# Design review: a minibinder against a Kangiella Fis family protein

The starting design is a 94-residue minibinder set against a putative Fis family transcriptional regulator from Kangiella, possibly a single domain of it.

Target: MTKTDKKTEKLIVKTLTDACHVLTDSVEGFEWLTHFVDYDAFPQSLEIVCIFDTEDSLSKALQEHQDSFIGSVISDKLQSINVPLKNHAKQINFDSEEACEKEHKGNWARRFLSQ

Starting design: NNEKAKVKLKMLDLDENVIYEDVLEDVSLDDLLDIAEELVEEFGIGDDETVTLIFNMYFDDDDDYDMYMIIKEPGKKLMFFIRPVRKKKKKKKR

Predicted complex (target, then binder):
Amino acid sequence: MTKTDKKTEKLIVKTLTDACHVLTDSVEGFEWLTHFVDYDAFPQSLEIVCIFDTEDSLSKALQEHQDSFIGSVISDKLQSINVPLKNHAKQINFDSEEACEKEHKGNWARRFLSQ
Amino acid sequence: NNEKAKVKLKMLDLDENVIYEDVLEDVSLDDLLDIAEELVEEFGIGDDETVTLIFNMYFDDDDDYDMYMIIKEPGKKLMFFIRPVRKKKKKKKR
């Protein structure tokens, strides 16, 4: 990573940590989130995966349109550091601890590699 | 924003075997990426390998911590950052 890429990564980490705190307080079943980025294709390569505890809580949140709320929280915070998310529907994805447990025995490294 | 923490770290292979453990004092969130790069280099982790670094950050004297995860993927340096923000252990009476 370049010095600039490291500075950007550290700022994204702090910003998404703040977003995660808001979301765990606001969205039932929201546990954590992660991100992936290829700095050779930044910011379009930035992907965020929001992790719920169960498939039921995730399904309920989507039925209640909380994906729009989650997208707005994340997008607004990233915009404040000049990291625009232009395609929320493509750049923000959802998963669950329950699905990872069933499909990869809770091993997130293996689950992310299979994608 | 430069709040310092005690960090319990583990480095895991893809099968979740612990390669390395340590306890570090006075670590900030900004230090985690640098620590991860140093460990990957020190242990000679190859481009074709996957390792996971787990950092449990304790900002005060209780057992609550924030957990951060950095995954090194094949063909990437350190492109993967995972942040479960609040992973609370079930507390027993103390």

The binder's first helix lays L29 and L33 against the target's N-terminal helix, while its D30, D34 and E37 form salt bridges with target lysines K6, K10 and K14. Binder L14, I71, E73 and P74 cover a second patch around target A109 and L113.

All structures, gains, losses and ties here are computed, not measured. Each step modifies the template, the best design so far, and only improvements are carried forward.

## Step 1: E73Q and K92R

These replacements produce tighter predicted binding and enter the template. On strand 4, Q73 still rests against target L113, and its amide donates a hydrogen bond to the backbone of target A109, which a charged glutamate cannot do. Binder K77 also gains contact with target F36. Tail position 92 has no lasting contact either way, so Q73 is the likelier contributor, though neither is tested alone.

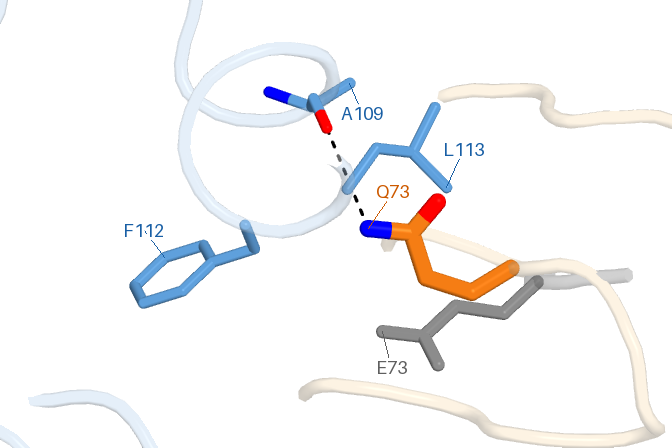
E73Q near target A109, F112 and L113, with the old side chain gray, the new one orange and target residues blue. In every panel, a dashed line is a polar contact in that particular model; the description keeps to bonds found in a majority of the models.

## Step 2: D30W

Carrying D30W, the binder is predicted to bind worse than the template. The helix 1 tryptophan lies against target K10 and K14 but gives up the salt bridge to K14. Added bulk apparently does not make up for the lost charge pair.

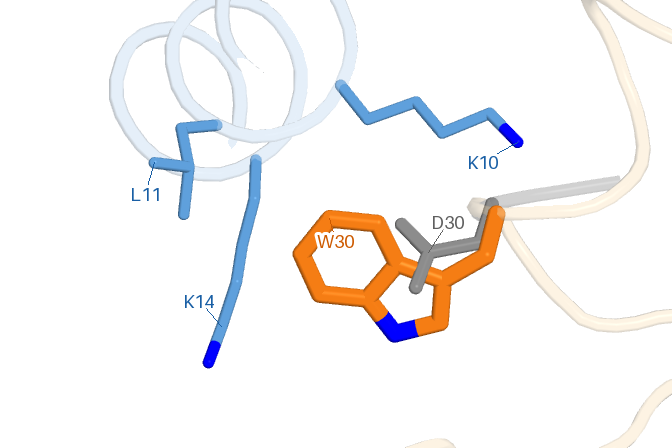
D30W beside target K10, L11 and K14.

## Step 3: L14V and L29G

This pair is expected to render the binder far less potent at binding. Loop residue V14 keeps its hold on target N107 and R110 but no longer reaches A109 or L113. In helix 1, glycine removes the side chain that covered target V13 and K14. Thinning both hydrophobic patches probably explains the large drop.

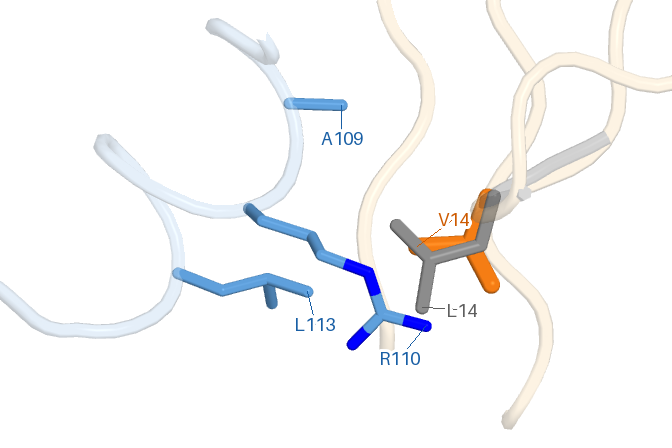
L14V beside target A109, R110 and L113.

## Step 4: K88H

K88H leaves predicted binding essentially unaltered, so the template stands. Neither side chain at this tail position engages the target steadily, and a new contact between binder M67 and target W32 brings no evident benefit.

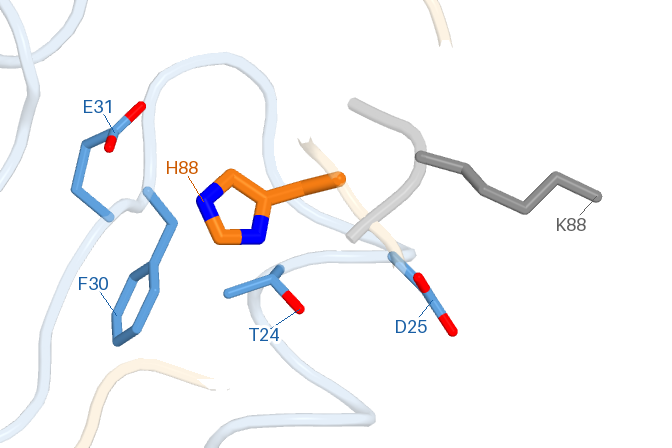
K88H with target T24, D25, F30 and E31.

## Step 5: D30S and L33F

With these helix 1 replacements, the binder binds worse in the model. Serine stays against target K10 but loses the K14 salt bridge. Phenylalanine retains target M1 and K6 while losing E9 and K10, and the binder shifts. Lost charge, an awkward ring or both could be responsible.

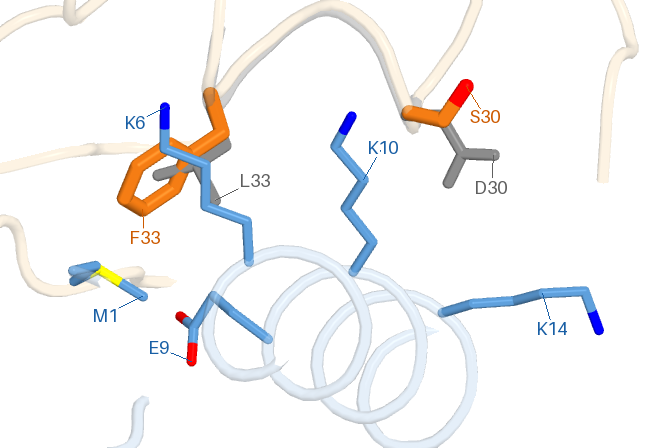
L33F and D30S among target M1, K6, E9, K10 and K14.

## Step 6: L14V and M79L

Together these lower the binder's predicted affinity. V14 again loses target A109 and L113. On strand 5, M79 lay against target F36 and F112, whereas leucine only grazes target E9 in a shifted pose. Both replacements stay hydrophobic, suggesting that reach and shape matter too.

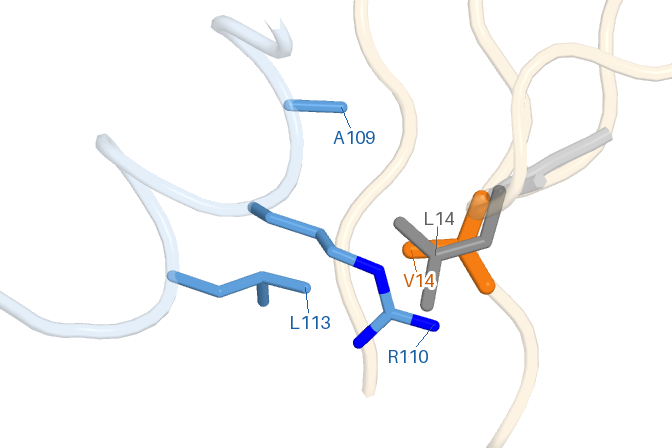
L14V with target A109, R110 and L113.

## Step 7: L33K and P74T

What this pair produces is far weaker predicted binding. Leucine 33 nestled among target M1, K6, E9 and K10, while lysine merely brushes M1 and E9. On strand 4, threonine loses the proline's contact with target L113. A positive charge among target lysines is plausibly unfavorable, but the two effects cannot be separated.

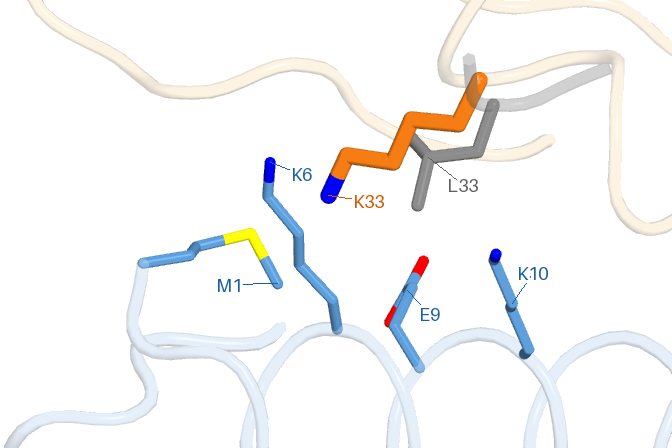
L33K among target M1, K6, E9 and K10.

## Step 8: D30E and K87M

Carrying these, the binder is predicted to bind worse than the template. E30 keeps the charge, yet loses the bridge to target K14 and most contact with K10 as the pose moves. Tail position 87 remains unengaged, so aspartate's shorter length may be what suits this site.

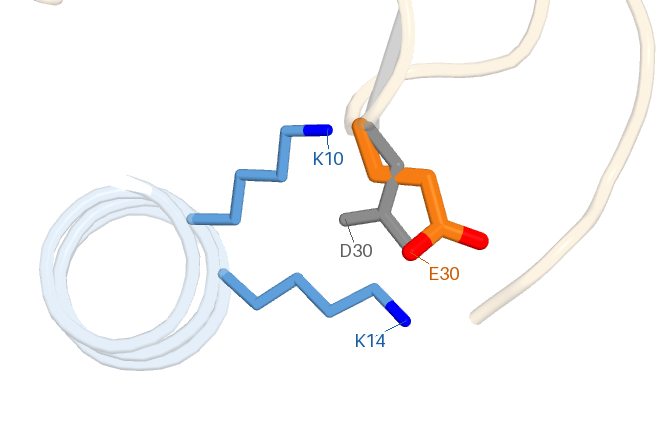
D30E beside target K10 and K14.

## Step 9: K88R

K88R leaves the binder about equally potent in predicted binding and is not kept. Like lysine and histidine, arginine finds no stable partner from this tail position.

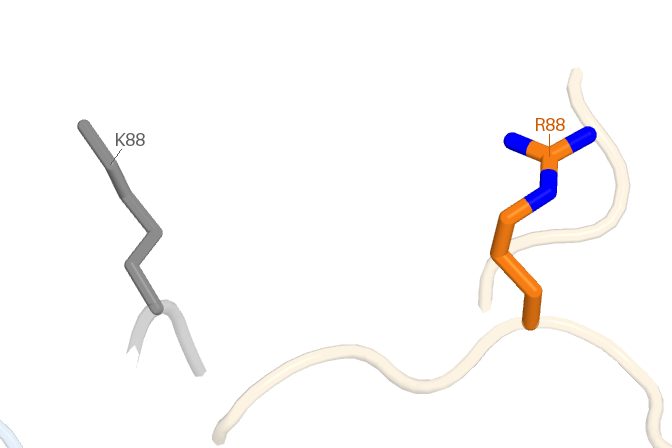
K88R, with the old binder laid onto the new pose and no target residue near enough to draw.

## Step 10: F81S

F81S produces roughly unaltered predicted binding, and the template keeps phenylalanine. Its strand 5 ring contacts target W32, T34, I51, W108 and F112. Serine retains W32 and T34 and hydrogen-bonds to the latter, while binder I71 moves from target W108 to F112. These gains may offset the missing ring.

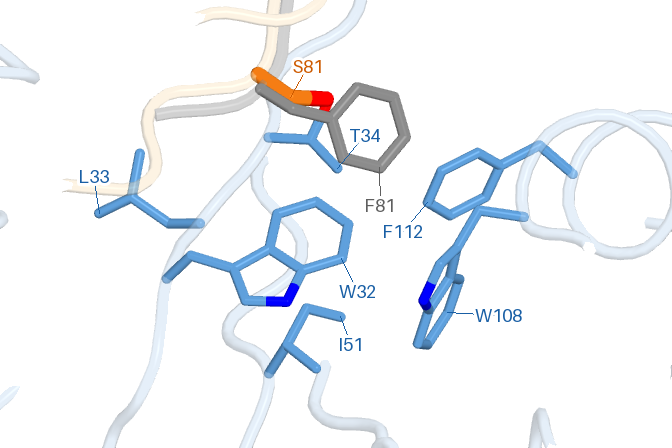
F81S among target W32, T34, I51, W108 and F112.

## Step 11: L14E and K87N

With this pair, the binder is modelled to bind far worse. Glutamate loses the leucine's contacts with target A109, R110 and L113, along with the backbone hydrogen bond to N107. Position 87 again has no steady partner, so a charge on this hydrophobic patch is the probable cause.

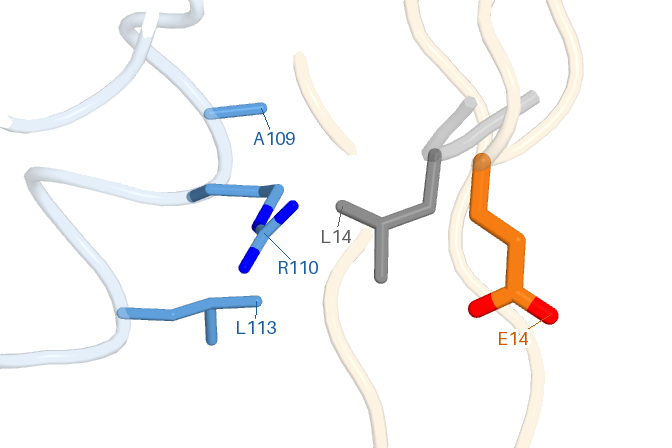
L14E beside target A109, R110 and L113.

## Step 12: F80W

F80W is predicted to render the binder more potent at binding, and it joins the template. Like phenylalanine, this strand 5 tryptophan rests on target V13 and H35 and pairs backbone to backbone with H35. Its indole NH adds a hydrogen bond to target E9, a likely source of the gain. Binder M67, R83 and R86 also pick up packing against target W32, E31 and T24, respectively.

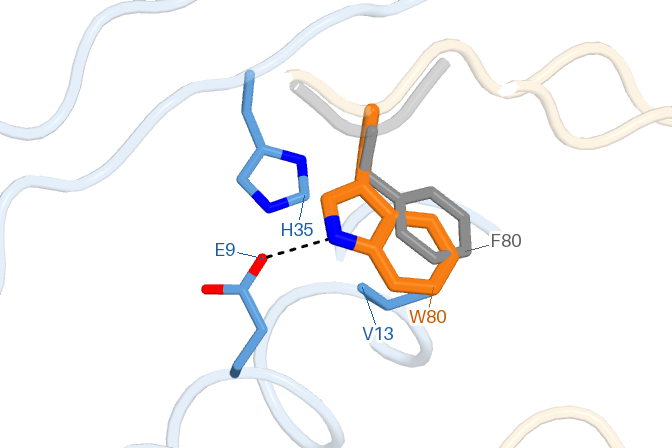
F80W beside target E9, V13 and H35.

## Step 13: D60G and K89R

These loop replacements produce weaker predicted binding than the new template. Neither position holds the target before or after. Binder R86 loses target T24 and its hydrogen bond to the target F30 backbone, but the contacts do not show why.

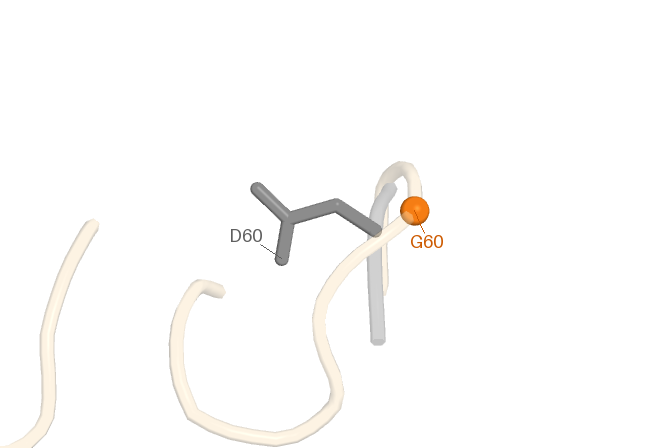
D60G, with no target residue near enough to draw.

## Step 14: D34E and R83N

Carrying both, the binder is expected to bind worse. In helix 1, E34 preserves the salt bridge to target K10. On strand 5, N83 still touches target W32 but loses the arginine's salt bridge to E31, which is the more visible liability, though not an isolated one.

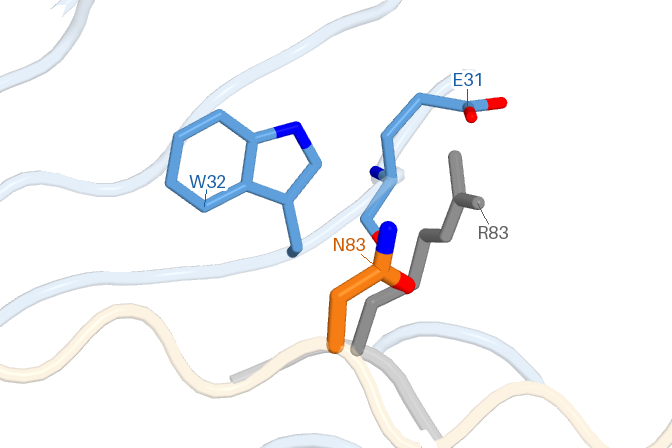
R83N beside target E31 and W32.

## Step 15: M69R and F81S

This pair reduces predicted affinity. On strand 4, previously unengaged position 69 now skims target W32 and W108. S81 loses the ring's contacts and only brushes target H35, without the T34 hydrogen bond of step 10. Tolerance of serine may therefore depend on its neighbors, here R69 and W80.

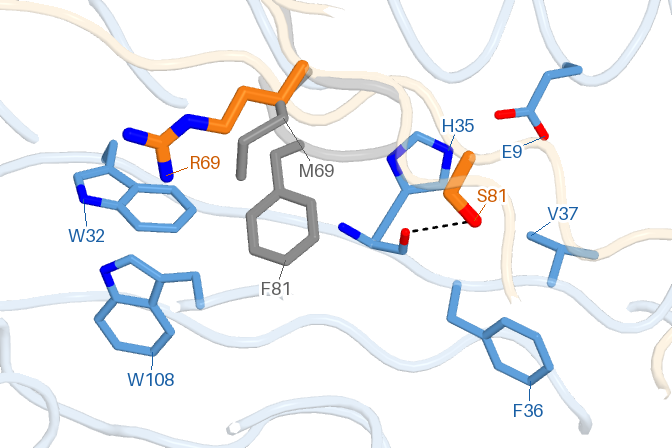
F81S and M69R near target W32, H35 and W108, with the old binder laid onto the new pose.

## Step 16: F81W and R83P

What these strand 5 replacements produce is far weaker predicted binding. The pose shifts, W81 trades the cluster around target W32 and W108 for H35, and P83 trades target E31 and W32 for T34. Tryptophan may be too large, and proline, lacking a backbone NH, may distort the strand.

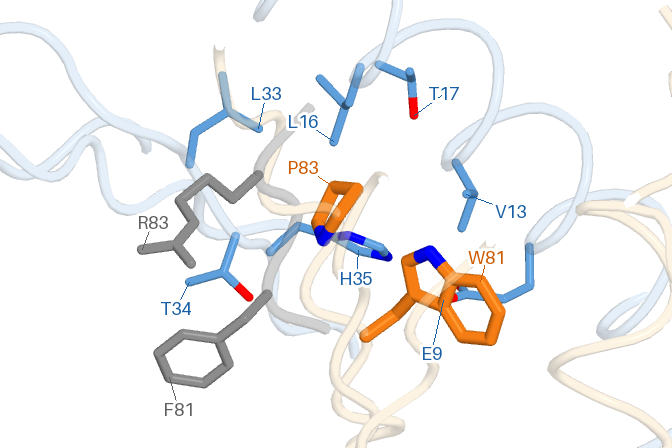
F81W and R83P near target L33, T34 and H35, with the old binder laid onto the new pose.

## Step 17: E37D and P74D

With these, the binder is predicted to bind worse than the template. D37 in helix 1 maintains the salt bridge to target K6, but D74 loses target L113. As in step 7, a polar residue seems a poor substitute for proline against leucine, although neither step tests it alone.

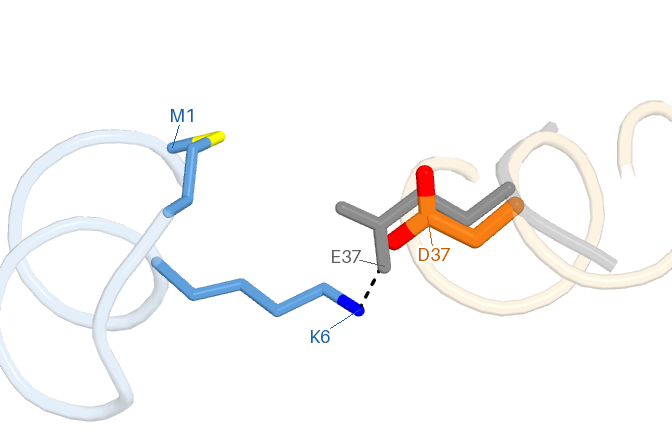
E37D beside target M1 and K6.

## The final design: E73Q, F80W and K92R

The best design comes from step 12 and is predicted to bind far better than the start, with a confidently modelled interface.

Final design: NNEKAKVKLKMLDLDENVIYEDVLEDVSLDDLLDIAEELVEEFGIGDDETVTLIFNMYFDDDDDYDMYMIIKQPGKKLMWFIRPVRKKKKKRKR

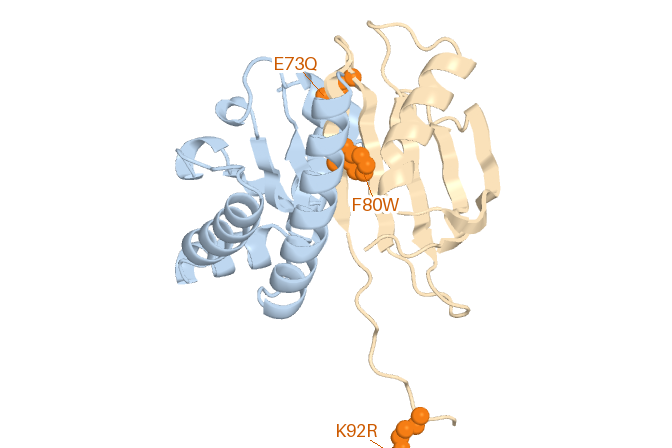
The final complex, with the target pale blue, the binder pale orange and the side chains changed by E73Q, F80W and K92R as orange spheres.

## What this target wants

The predictions favor a binder strand paired with the target's strand, through backbone bonds from W80 to target H35 and from I82 to target L33. Position 80 benefits from an aromatic ring that also donates a hydrogen bond to target E9. Alongside it, binder M79 and F81 supply hydrophobic packing, and R83 supplies a positive charge for target E31.

Facing the target's lysine-bearing helix, they favor aspartate at binder position 30, acids at 34 and 37, and leucines at 29 and 33. The patch around target A109 and L113 suits nonpolar binder residues L14, I71 and P74. Binder Q73 arrives with a predicted gain, though its hydrogen bond is not evident in the final complex.

The predictions argue against shortening or charging binder L14, losing the D30 salt bridge, stripping hydrophobic contacts from helix 1, or combining extra bulk at 81 with proline at 83. Much of this rests on paired replacements, so individual preferences remain inferences. Histidine or arginine at tail position 88 offers no predicted benefit.